# Editing an antibody against BolA-like protein 2

A glutamine on a helix of the target, BolA-like protein 2 from Cyclorrhapha, sits where the antibody's first and third heavy-chain binding loops (CDR-H1 and CDR-H3) meet. The light chain faces another stretch, bearing a lysine and an arginine. All structures and binding changes here come from computation rather than measurement.

Target: MTQPNNRPGFITNSRLVPPAHTFGKKKTPKMSKYTAKYLEDKLKEQLQAQHVQVTDESDGCGGKFSVVIVSEAFKNKTLLQKHRLVNSTLAEELKEIHAFSQKSYTPEEWEKVQQQQQ

Starting antibody variable domains: VH: QVQLVQSGAEVKKPGASVKVSCKASGYTFRFYDMEWVRQAPRQGLEWMGEINPRSGSTRLNQKFKDRVTMTRDTSTSTVYMELSSLRSEDTAVYYCARAIIVLGFDYWGQGTLVTVSS VL: DIVMTQTPLSLSVTPGQPASISCRSSQSLDEEDEDIKLYWYLHKPGQPPQLLIYEVSNRASGVPDRFSGSGSGTDFTLKISRVEAEDVGVYYCMQYRDGTYTFGGGTKVEIK

Numbering is sequential along each chain, making that target glutamine Gln46. Each mutant is compared with the incumbent, the best design so far.

## Heavy-chain threonine 28 to tyrosine

The prediction is that threonine 28 to tyrosine leaves binding about unchanged. In CDR-H1, threonine hydrogen-bonds to target Glu45 through both backbone and side chain, whereas tyrosine only rests against it. The antibody shifts, and new CDR-H3 contacts with target Gln46 and Gln48 may offset the loss. Threonine stays.

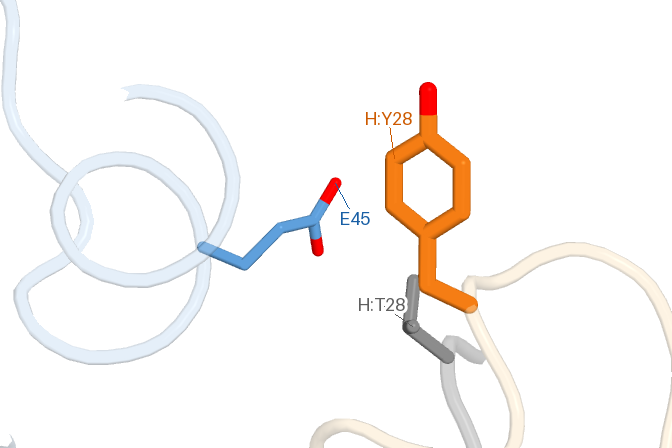
Heavy-chain threonine 28 (gray) to tyrosine (orange), with target Glu45 (blue). The close-ups each come from a single predicted structure, whose polar contacts are dashed; a bond that most other predictions lack is treated as absent in the text.

## Heavy-chain isoleucine 100 to asparagine

Applied to the incumbent, isoleucine 100 to asparagine is predicted to favor binding greatly. This CDR-H3 isoleucine lies against target Gln46, while asparagine hydrogen-bonds to that residue's backbone. An amide probably suits this spot because it satisfies a polar group that a hydrocarbon cannot. Elsewhere, heavy-chain Asn52 gains a hydrogen bond to target Glu92, and light-chain Asp35 settles against target Lys77. This mutant becomes the incumbent.

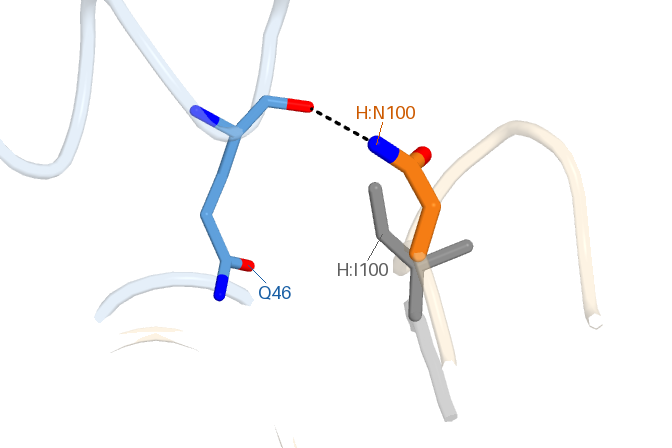
Heavy-chain isoleucine 100 to asparagine, with target Gln46.

## Heavy-chain threonine 28 to lysine

Predicted affinity for threonine 28 to lysine is compromised. Lysine forms a salt bridge with target Asp41 and touches Glu45, but gives up threonine's hydrogen bonds. Tyrosine loses those too, so the difference may lie in compensation: a bridge from a long, flexible side chain may repay too little. Threonine stays.

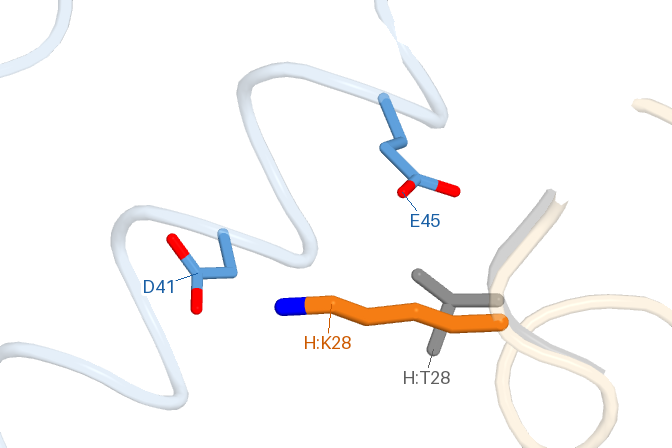
Heavy-chain threonine 28 to lysine, with target Asp41 and Glu45.

## Heavy-chain tyrosine 32 to histidine and isoleucine 101 to tyrosine

The expectation is that tyrosine 32 to histidine with isoleucine 101 to tyrosine weakens binding. In CDR-H1, histidine still hydrogen-bonds to target Glu45 but loses contact with Gln46. In CDR-H3, the new tyrosine keeps isoleucine's contacts with target Leu85 and Ser88 and adds a hydrogen bond to the serine. Either lost packing or added bulk could be responsible, and neither edit is kept.

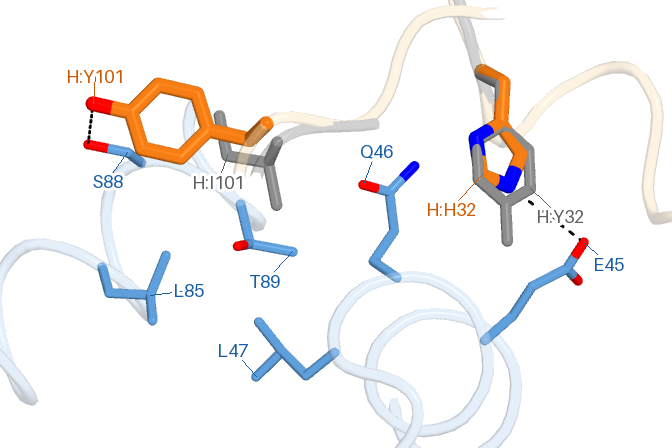
Heavy-chain tyrosine 32 to histidine and isoleucine 101 to tyrosine, with target Glu45, Gln46, Leu85 and Ser88.

## Heavy-chain tyrosine 32 to phenylalanine

Applied to the incumbent, tyrosine 32 to phenylalanine favors modelled binding. The ring still lies against target Glu45 and Gln46, but the hydrogen bond to the Glu45 backbone goes, as does light-chain Asp33's contact with target Arg84. These losses do not explain the gain, though the hydroxyl may cost more to strip of water than its bond repays. The edit is carried forward.

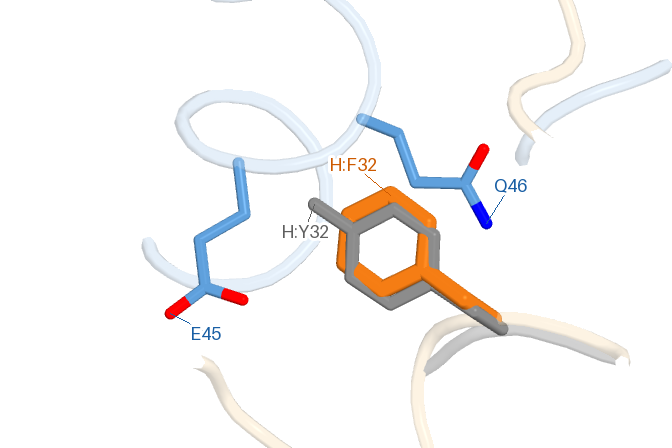
Heavy-chain tyrosine 32 to phenylalanine, with target Glu45 and Gln46.

## Light-chain glutamate 34 to glutamine

Computed affinity for glutamate 34 to glutamine is essentially unaltered. This CDR-L1 residue loses its salt bridge with target Arg84 but stays against it, and light-chain Asp33 regains contact with that arginine. The bridge may be worth little, as is common where water competes for charges. Glutamate stays.

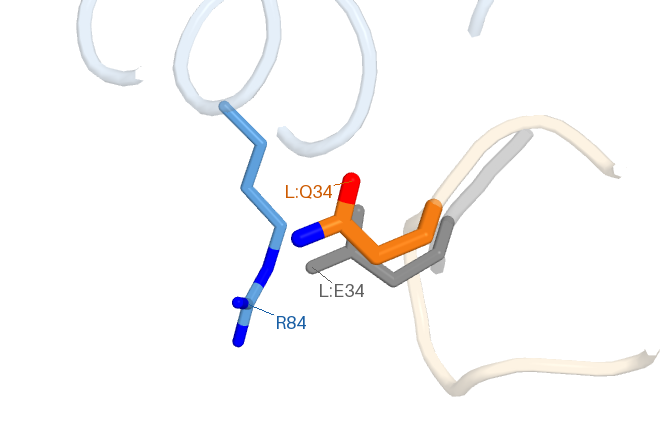
Light-chain glutamate 34 to glutamine, with target Arg84.

## Heavy-chain valine 102 to phenylalanine

The prediction is that valine 102 to phenylalanine leaves binding much the same. In CDR-H3, valine touches target Ala73 and Leu85. The larger ring keeps Ala73 and trades Leu85 for target Leu47 and Gln48, while heavy-chain Asn52 loses its bond to target Glu92. The exchange appears even, and the incumbent stands.

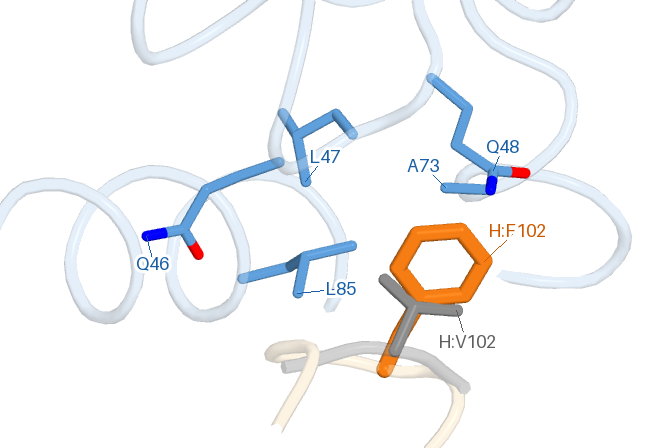
Heavy-chain valine 102 to phenylalanine, with target Leu47, Gln48, Ala73 and Leu85.

## Heavy-chain asparagine 52 to aspartate

Applied to the incumbent, asparagine 52 to aspartate is expected to disfavor binding. This CDR-H2 asparagine hydrogen-bonds to target Glu92, whereas aspartate finds no lasting partner. Other mutants lose that bond without a net penalty, so placing a negative charge near the glutamate is the likelier problem. Asparagine stays.

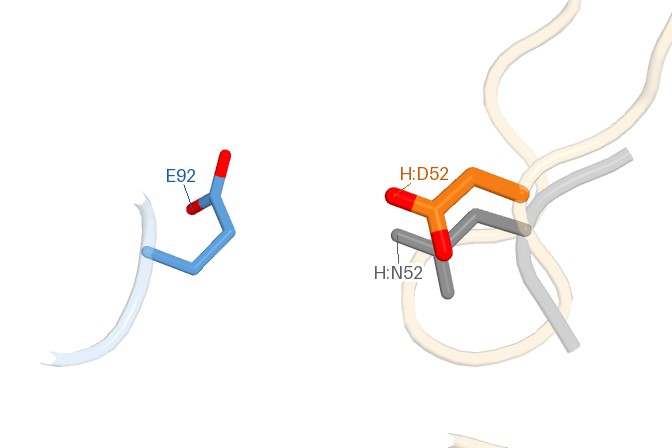
Heavy-chain asparagine 52 to aspartate, with target Glu92.

## Light-chain glutamate 34 to glycine

Modelled affinity for glutamate 34 to glycine is about unaltered. Removing the side chain ends both packing and charge pairing with target Arg84, while the backbone gains a hydrogen bond to target Gln81. Like the glutamine mutant, this suggests a dispensable salt bridge. The incumbent stands.

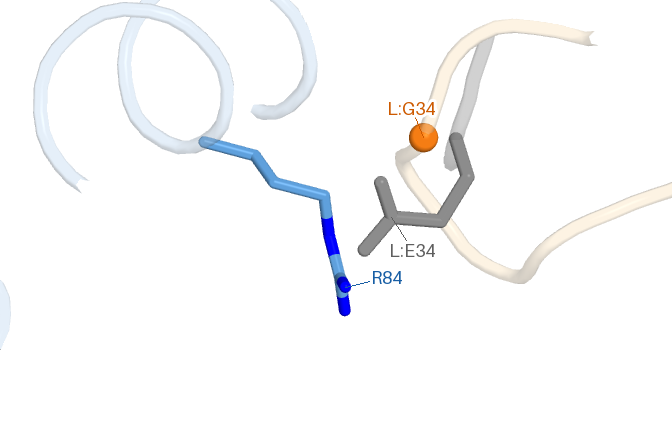
Light-chain glutamate 34 to glycine, with target Arg84.

## Light-chain aspartate 33 to arginine

The expectation is that aspartate 33 to arginine weakens binding. This CDR-L1 aspartate rests on target Leu80. Arginine instead lies against target Arg84, bringing positive charges together, and their repulsion plausibly explains the result. Aspartate stays.

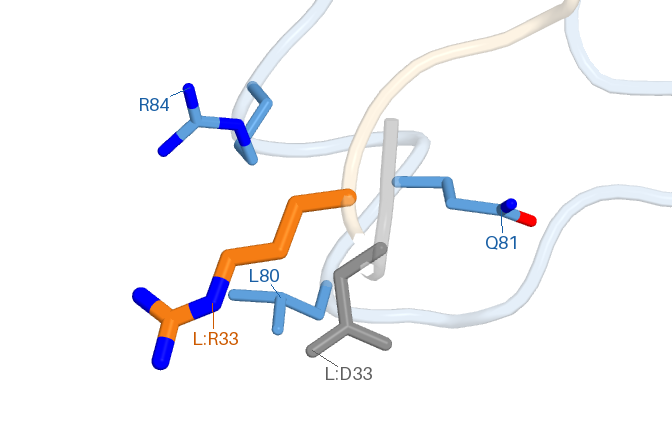
Light-chain aspartate 33 to arginine, with target Leu80, Gln81 and Arg84.

## Heavy-chain valine 102 to leucine

Applied to the incumbent, valine 102 to leucine is predicted to be roughly binding-neutral. Leucine keeps contact with target Ala73 but not Leu85. Heavy-chain Ile101 gains a backbone hydrogen bond to target Gln46, while heavy-chain Asn52 loses its bond to target Glu92. Extra hydrophobic bulk again seems to buy nothing, and valine stays.

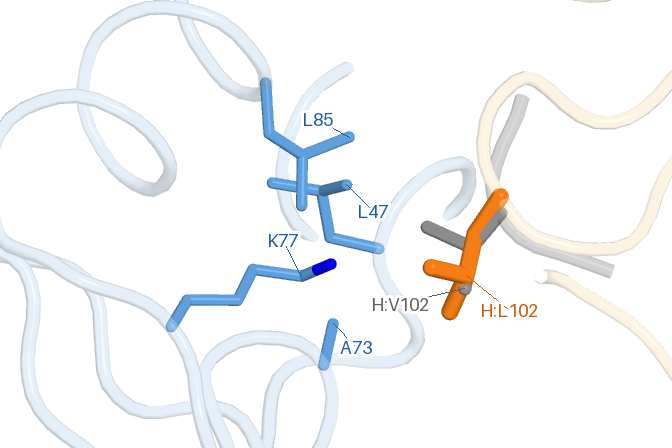
Heavy-chain valine 102 to leucine, with target Leu47, Ala73, Lys77 and Leu85.

## Heavy-chain isoleucine 101 to threonine and light-chain aspartate 35 to valine

Predicted affinity for isoleucine 101 to threonine with aspartate 35 to valine is improved. Threonine keeps the contacts with target Leu85 and Ser88, adds Thr89, and hydrogen-bonds through its backbone to target Gln46. In CDR-L1, valine gives up aspartate's salt bridge with target Lys77 but lies against both Lys77 and Gln81.

The antibody also shifts. Light-chain Asp33 and Glu34 gain backbone hydrogen bonds to target Arg84 and Gln81, respectively, while heavy-chain Asn52 lets go of target Glu92. A better overall fit may explain the gain, but neither edit can be credited alone. Both are carried forward.

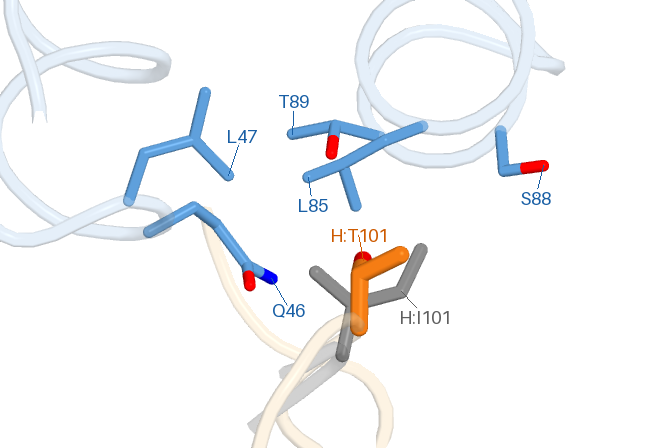
Heavy-chain isoleucine 101 to threonine, with target Gln46, Leu85, Ser88 and Thr89.

## Light-chain aspartate 33 to glycine

The prediction is that aspartate 33 to glycine leaves binding about unchanged. Aspartate sits against target Leu80 and Arg84, whereas glycine only grazes them and Gln81. As the antibody shifts, heavy-chain Thr101 leaves target Ser88, and light-chain Glu32 takes over the backbone hydrogen bond to Arg84, perhaps cushioning the loss. The incumbent stands.

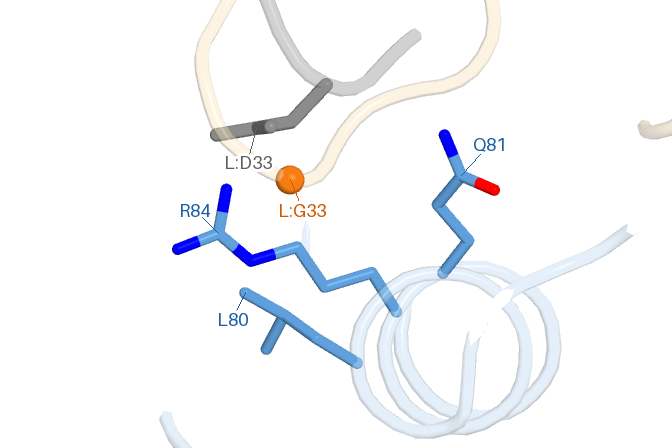
Light-chain aspartate 33 to glycine, with target Leu80, Gln81 and Arg84.

## Heavy-chain phenylalanine 32 to tyrosine and light-chain aspartate 33 to tryptophan

Applied to the incumbent, phenylalanine 32 to tyrosine with aspartate 33 to tryptophan disfavors computed binding. Tyrosine restores its hydrogen bond to the target Glu45 backbone. Tryptophan keeps contact with target Leu80 and Arg84, but the light-chain backbone bonds to Arg84 and Gln81 disappear. The earlier comparison at heavy-chain position 32 makes tyrosine a suspect, though tryptophan may contribute. Neither edit is kept.

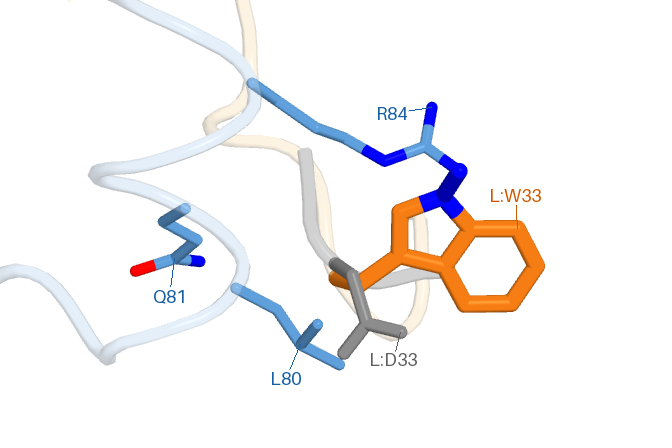
Light-chain aspartate 33 to tryptophan, with target Leu80, Gln81 and Arg84.

## What this target wants from a binder

The best design carries heavy-chain Phe32, Asn100 and Thr101 with light-chain Val35, and its predicted binding is far better than the starting antibody's.

Final design: VH: QVQLVQSGAEVKKPGASVKVSCKASGYTFRFFDMEWVRQAPRQGLEWMGEINPRSGSTRLNQKFKDRVTMTRDTSTSTVYMELSSLRSEDTAVYYCARANTVLGFDYWGQGTLVTVSS VL: DIVMTQTPLSLSVTPGQPASISCRSSQSLDEEDEVIKLYWYLHKPGQPPQLLIYEVSNRASGVPDRFSGSGSGTDFTLKISRVEAEDVGVYYCMQYRDGTYTFGGGTKVEIK

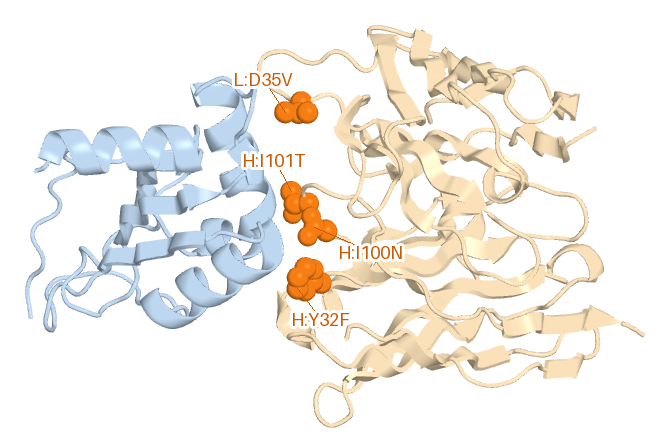
The final complex, with the target pale blue, the antibody pale orange and side chains that differ from the start as orange spheres.

Around target Glu45 and Gln46, the predictions favor heavy-chain asparagine at 100 to bond with the target backbone, a ring without a hydroxyl at 32, and threonine over lysine at 28. Heavy-chain Phe31 also lies along this helix, though it is never varied.

Along the target helix from Leu80 to Thr89, they favor compact heavy-chain Thr101 and light-chain Val35 as a pair. Heavy-chain position 102 accepts hydrophobic side chains of several sizes, and light-chain positions 33 and 34 each tolerate glycine.

The predictions discourage like charges near target Arg84 and Glu92. They also caution against assuming that an extra hydrogen bond or salt bridge helps, since its worth appears to depend on what is given up to make it.